Interviewer: The target is an iron-sulfur cluster assembly accessory protein from Nitrospirota, possibly just one domain of it: MDATTTYPVVLTGNAIKEVKRIMSDNKIAGGGLRIGVTGGGCAGFTYTLNFDNEVRSDDQTYEVEGIKVIIDMKSALYLHGTTVDYTSGLTGGGFRFINPQAKGSCGCGSSFTA

The starting design is this 87-residue minibinder: NLPWEVGYQAEVGPGVDPEIIREFLRIVRRHARKKEGATPRLIRQFDRLARKARRKGHPMQVNLIQMQVRRRRYLNINLFIRRAHHQ

Folding the sequences together gives this model.
Amino acid sequence: MDATTTYPVVLTGNAIKEVKRIMSDNKIAGGGLRIGVTGGGCAGFTYTLNFDNEVRSDDQTYEVEGIKVIIDMKSALYLHGTTVDYTSGLTGGGFRFINPQAKGSCGCGSSFTA
Amino acid sequence: NLPWEVGYQAEVGPGVDPEIIREFLRIVRRHARKKEGATPRLIRQFDRLARKARRKGHPMQVNLIQMQVRRRRYLNINLFIRRAHHQ
């Protein structure tokens, strides 16, 4: 068993910085970051990042450097082991999801609807 | 209600046909103007492109990252070219 985190999703320092920047720019204080998966297909997964204060009974929650991360039970299954990074550069930038579950499919991955 | 902002993460094989890259960017630019989330039509367009890329020997993965934000950001595109061997 590889060294695993106690959390289903790991946020890199770059991702944390960008999340905090977005929260500041959008005047979001005291809220949570909901991370979810809404589907997948041949091409890849569709993820959501929402700022949400509502926590449901079946959500997993934890705090990373002042950010309350919220993940629903179904999404946690598909997100387990995922690293969320943020990249920037002259050609653009954005959040990058590095998900070992998707990479195990060699580009012909399984399909699902969440 | 806050508008959707969509990020587009693509990873492609080495030596990919430039047509695949051009088509990816065309889809992204067209969809980004709509200020919509990841619609079923958008997902089908990327699925079709990924199948085309696979048939040409350069598998492609496209992940979409949706966020609702009040303040718009510039283009959210990450394009990566993988090494030749399975990693």
């Amino acid at each position: 068993m590889d060294a695993t985190t106690t959390y289903p999703v790991v946020l890199t320092g770059n991702a944390i910085k960008e999340v905090k920047r977005i929260m500041s720019d959008n005047k979001i204080a005291g809220g949570g970051l909901r991370i979810g998966v809404t589907g997948g297909g041949c091409a890849g997964f569709t993820y959501t990042l929402n700022f949400d204060n509502e926590v449901r009974s079946d959500d997993q929650t934890y705090e990373v450097e002042g950010i309350k991360v919220i993940i629903d039970m179904k999404s946690a299954l598909y997100l387990h082991g995922t690293t969320v990074d943020y990249t920037s550069g002259l050609t653009g930038g954005g959040f990058r999801f590095i998900n070992p579950q998707a990479k195990g499919s060699c580009g012909c991955g399984s399909s699902f609807t969440a | 209600n806050l508008p959707w902002e969509v990020g587009y993460q693509a990873e492609v094989g080495p030596g990919v046909d430039p047509e695949i890259i051009r088509e990816f960017l065309r889809i992204v630019r067209r969809h980004a103007r709509k200020k919509e989330g990841a619609t079923p039509r958008l997902i089908r367009q990327f699925d079709r492109l990924a199948r085309k890329a696979r048939r040409k020997g350069h598998p492609m993965q496209v992940n979409l990252i949706q966020m609702q934000v009040r303040r718009r950001r510039y283009l959210n595109i990450n394009l990566f070219i993988r090494r030749a061997h399975h990693q």

Where do they meet?

Designer: The binder's second strand pairs with the target's strand from G44 to L49, while binder I65 and M67 cover a hydrophobic patch including target L49 and F97. The binder's second helix lies against the target's C42–A43 loop, and binder E11 forms a salt bridge with target R96. All structures and binding changes here are a model's predictions, not observations.

Interviewer: What happens with I43W and N63W?

Designer: Predicted affinity is much lower. Helix residue I43 only grazes target T46, whereas tryptophan spreads over G40, G41 and A43 to F45. On the strand, W63 gains contact with target A102 but loses asparagine's hydrogen bond to the F45 backbone. Added bulk may not compensate for that bond.

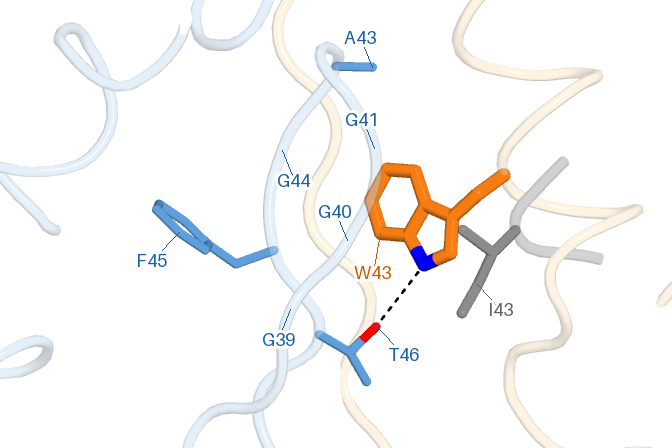
I43W beside target G40, G41 and A43 to T46, with the old side chain gray, the new one orange and target residues blue. In every panel, a dashed line is a polar contact in that particular model; the discussion ignores those that don't recur across predictions.

Interviewer: And L64Y with Q68L, both in the second strand?

Designer: That design is predicted to bind far more weakly, with no reliable placement on the target. L64 normally pairs with the backbone of target F45 and Y47 and rests against T46, while Q68 only skims L49 and N50. Tyrosine might crowd the paired strands.

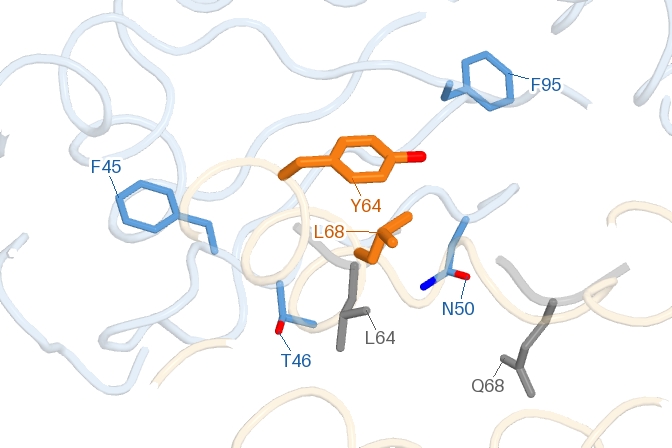
L64Y and Q68L overlaid on the earlier pose, near target F45, T46 and N50.

Interviewer: What about Q61D and V62A?

Designer: They are predicted to diminish binding sharply, leaving the docking uncertain. Q61 makes little contact, but V62 hydrogen-bonds through its backbone to target A43 and G44. Alanine favors strands less than valine does, which could loosen the pairing.

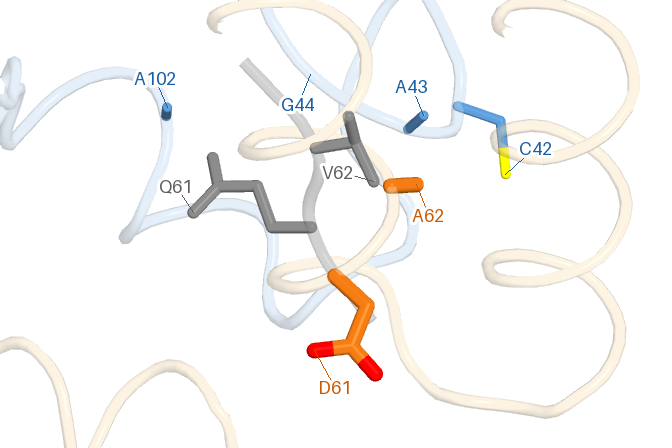
Q61D and V62A overlaid on the earlier pose, near target A43, G44 and A102.

Interviewer: Suppose N63W comes with W4K.

Designer: The modelled interaction gets much weaker, and no dependable pose emerges. Loop residue W4 has no stable target contact, while N63W again removes the amide that bonds to target F45. That makes N63W a suspect, though it never appears alone.

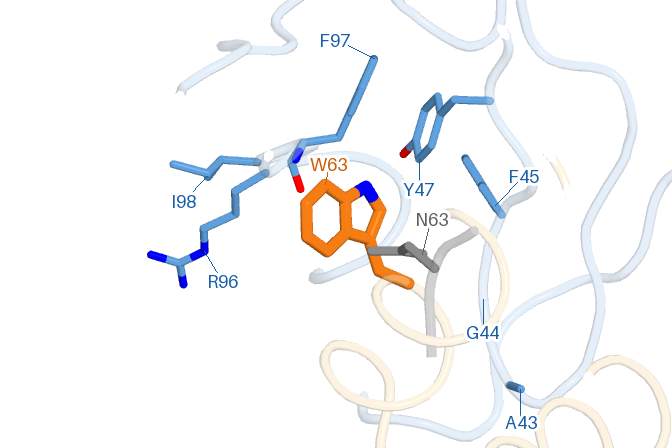
N63W overlaid on the earlier pose, near target F45, Y47 and F97.

Interviewer: How do Q61M and I77H fare?

Designer: Predicted affinity is far lower, without a settled pose. Q61 only brushes target A43, G44 and A102, and I77, in the third strand, brushes G92. Such faint contacts don't explain the loss.

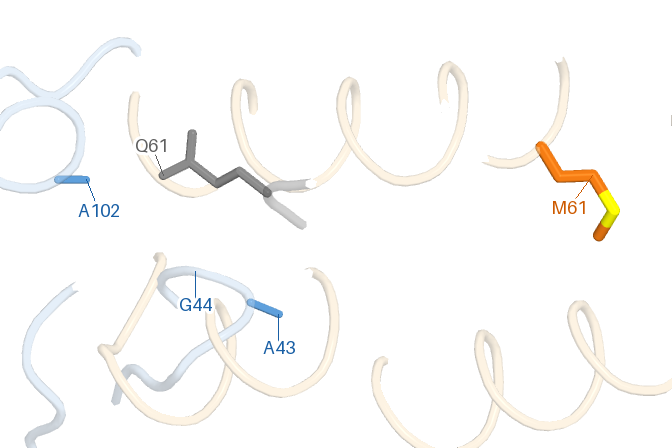
Q61M overlaid on the earlier pose, near target A43, G44 and A102.

Interviewer: And E11Q with V62M?

Designer: The pair is predicted to be very harmful, and the complex becomes uncertain. Neutral glutamine in the first strand cannot keep the salt bridge to target R96, and methionine replaces a strand-favoring valine opposite A43. Either could matter.

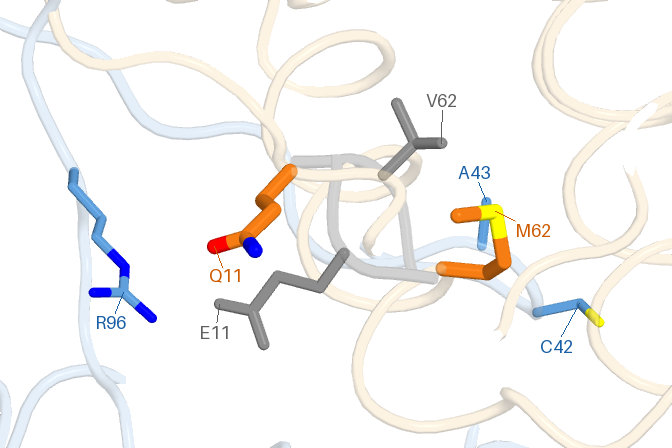
V62M and E11Q overlaid on the earlier pose, near target C42, A43 and R96.

Interviewer: What do A50V and R71M do?

Designer: This design is predicted to bind more weakly. Helix position 50 touches target A43 either way. In the loop, R71 hydrogen-bonds to target D25 and N26, whereas methionine simply lies against I22 and N26. Losing those polar links may be the cost.

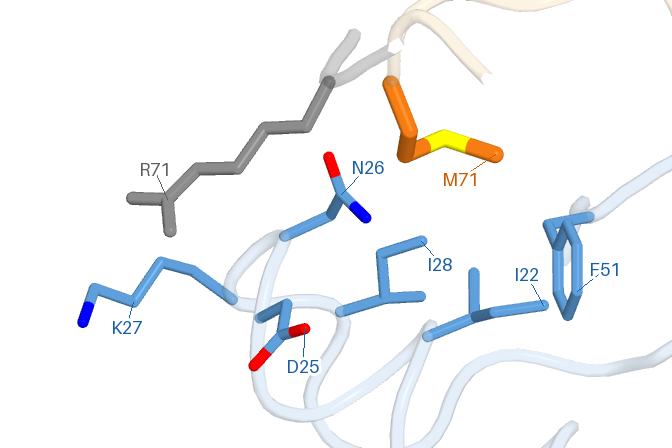
R71M beside target I22, D25 and N26.

Interviewer: How about V62G and M67E?

Designer: Predicted affinity is drastically lower, with no trustworthy pose. M67 nestles among target I22, L49, F51 and F95, an oily environment ill suited to glutamate's charge. Flexible glycine could also fray the strand pairing.

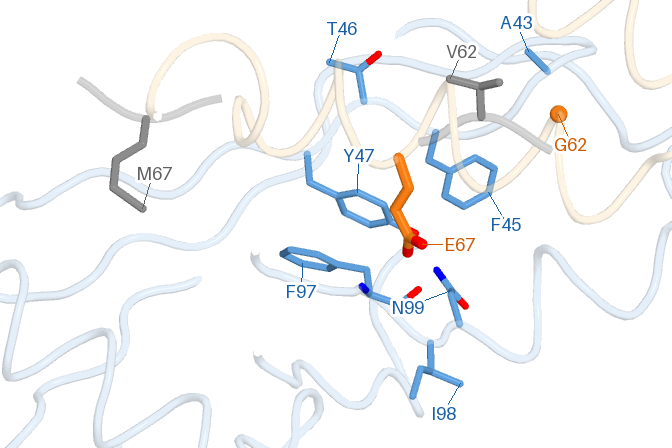
M67E and V62G overlaid on the earlier pose, near target A43, F45, Y47 and F97.

Interviewer: And V62A alongside R73T?

Designer: The modelled interaction gets far weaker, and the binder's position is unresolved. R73, in the third strand, has no lasting target contact. Alanine, methionine and glycine at 62 all accompany large predicted losses, suggesting that valine supports the pairing with target A43, although each comes with another mutation.

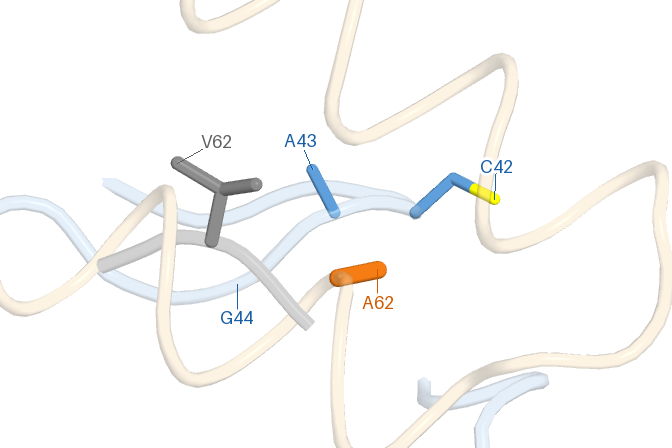
V62A overlaid on the earlier pose, near target C42, A43 and G44.

Interviewer: What if Q68L is paired with F46E?

Designer: That is predicted to diminish binding greatly, again without a clear pose. Helix residue F46 hardly reaches target A43, and Q68 hardly reaches L49 and N50, so contacts offer little explanation. Glutamate might disturb the binder's own core.

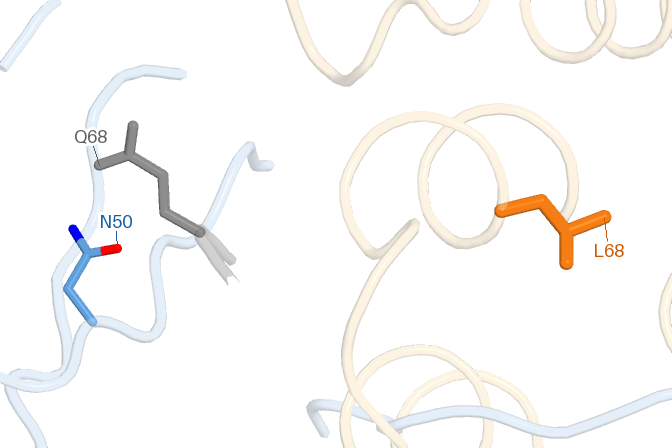
Q68L overlaid on the earlier pose, near target N50.

Interviewer: And the loop mutations A38Y and R70W?

Designer: They are predicted to be strongly harmful, leaving no convincing complex. A38 just grazes target T46, and R70 bonds to N26 through its backbone, which tryptophan could do too. The large rings may fit poorly, but the cause is unclear.

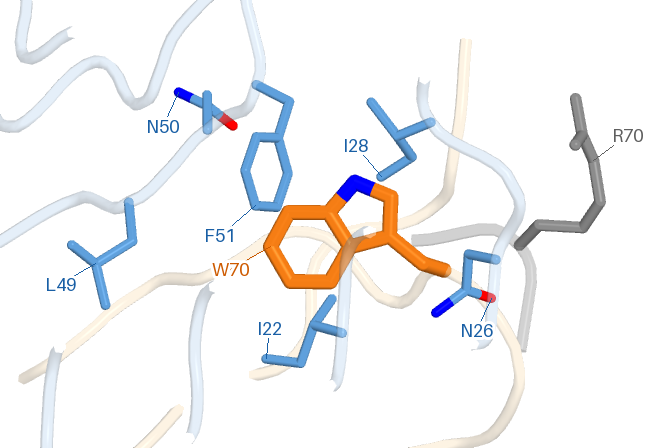
R70W beside target I22, N26, I28 and F51.

Interviewer: What comes of I65V and N76Y?

Designer: They are predicted to boost binding, so this design replaces the start as the current lead. Valine keeps isoleucine's contacts with target L49 and F97 and adds F95. In the third strand, tyrosine settles against target G94, which asparagine only skims; glycine leaves room for a flat ring. The pose also shifts. Binder Q9 trades target R96 and F97 for hydrogen bonds to T87 and G94, and binder N63 gains one to the F97 backbone. Neither mutation can be credited alone.

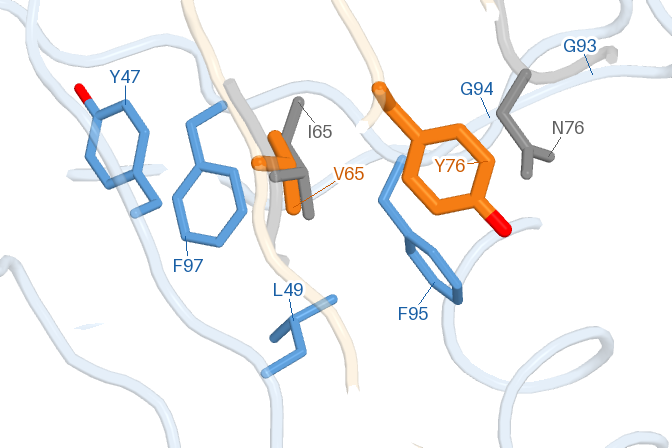
I65V and N76Y beside target L49, G94, F95 and F97.

Interviewer: From there, what about R51Y and V65F?

Designer: Predicted affinity is much lower than the current lead's. Helix residue R51 touches target C106, but tyrosine finds no stable partner. F65 meets the same target L49, F95 and F97 as valine, yet binder N78 loses its hydrogen bond to the F95 backbone. The larger ring may wedge the surfaces apart.

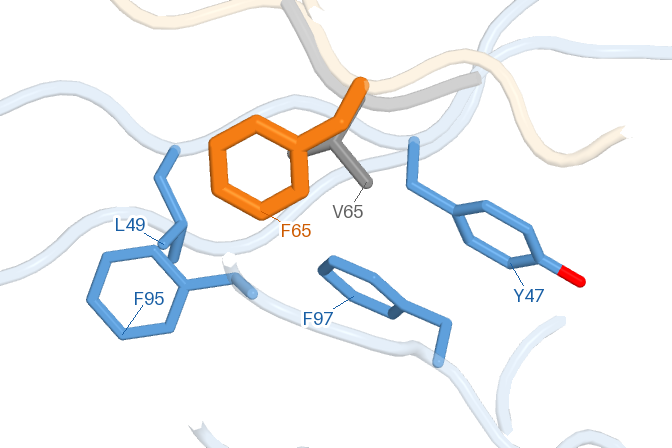
V65F beside target Y47, L49, F95 and F97.

Interviewer: And D47N with Q68E?

Designer: Together they are predicted to be harmless but no help, so the current lead stays. Helix residue D47 hydrogen-bonds to the backbone of target C42 and A43, whereas asparagine touches C108 instead. Position 68 keeps its backbone pairing with target L49. Binder V62 and L64 lose backbone bonds to target A43 and F45, perhaps offset by new packing from binder A38 and I43.

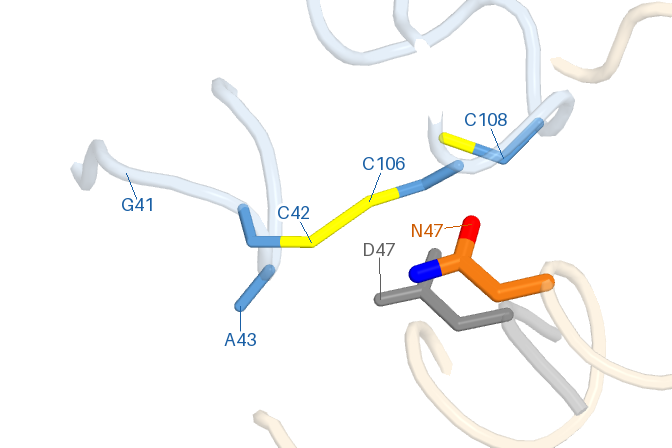
D47N beside target G41, C42, A43 and C108.

Interviewer: What about I43R and Q66E?

Designer: This design is predicted to bind more tightly and becomes the current lead. Where isoleucine makes only glancing contact, arginine hydrogen-bonds to target T46 and the backbone of G44 and F45. Its long, donor-rich side chain suits exposed backbone oxygens. E66 keeps the strand pairing with target Y47 and L49 but stops packing against T46, and binder V65 loses touch with target F95. Arginine plausibly drives the gain, though its effect isn't isolated.

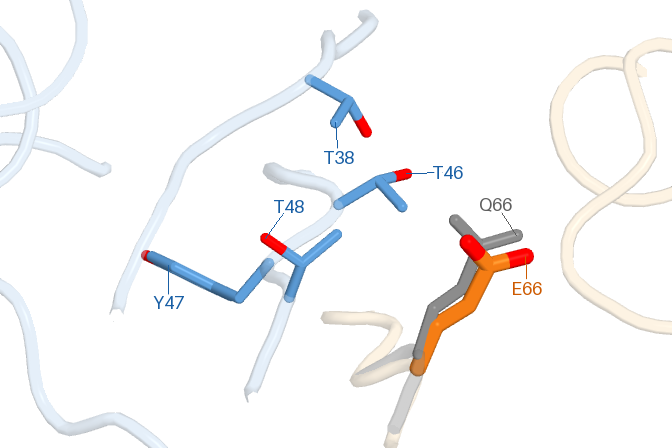
Q66E beside target T38, T46, Y47 and T48.

Interviewer: And R43E with F80P?

Designer: The modelled interaction gets much weaker, so neither is kept. Glutamate still bonds to target T46 but cannot donate to backbone oxygens. Proline, a poor strand residue, gives up F80's packing against target R96. Binder Q9 also loses a hydrogen bond to target T87, as do binder N63 and L64 to target F45.

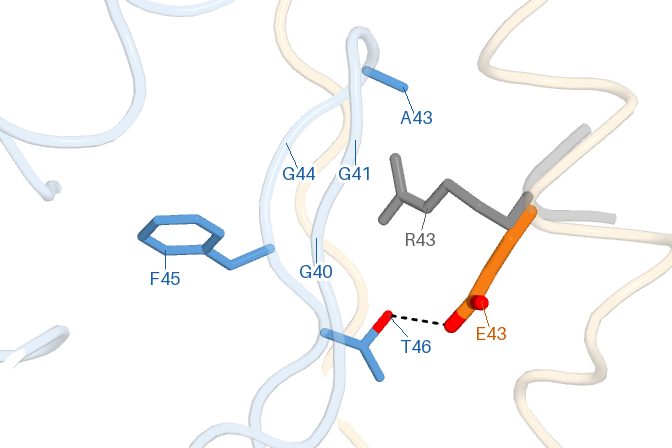
R43E beside target G44, F45 and T46.

Interviewer: Which design comes out best overall?

Designer: The one carrying I43R, I65V, Q66E and N76Y. Its predicted affinity is far higher than the start's, and its interface is modelled with confidence: NLPWEVGYQAEVGPGVDPEIIREFLRIVRRHARKKEGATPRLRRQFDRLARKARRKGHPMQVNLVEMQVRRRRYLYINLFIRRAHHQ

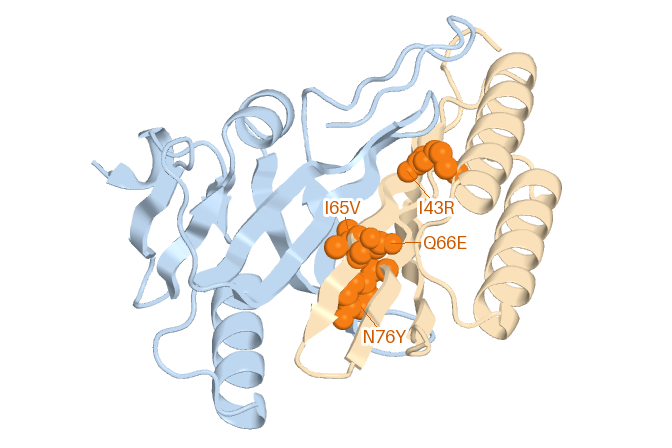
The final complex, with the target pale blue, the binder pale orange and side chains that differ from the start as orange spheres.

Interviewer: So what does this target want from a binder?

Designer: The predictions favor a strand, binder positions 62 to 68, paired with the target backbone from A43 to L49. Along it they favor valine at 62, a hydrogen-bonding amide at 63 and leucine at 64. A compact hydrophobic residue at 65 and methionine at 67 cover the patch around target L49, F95 and F97.

Around that strand, they favor arginine at 43 for the target's G44–F45 backbone and a flat aromatic at 76 over target G94 and F95. Binder E11 and F80 hold target R96 through charge and packing.

They disfavor bulky rings at 43 and 63 to 65, charge at 67, proline at 80 and replacing V62. Since every mutation comes with a partner, these single-position preferences remain inferences.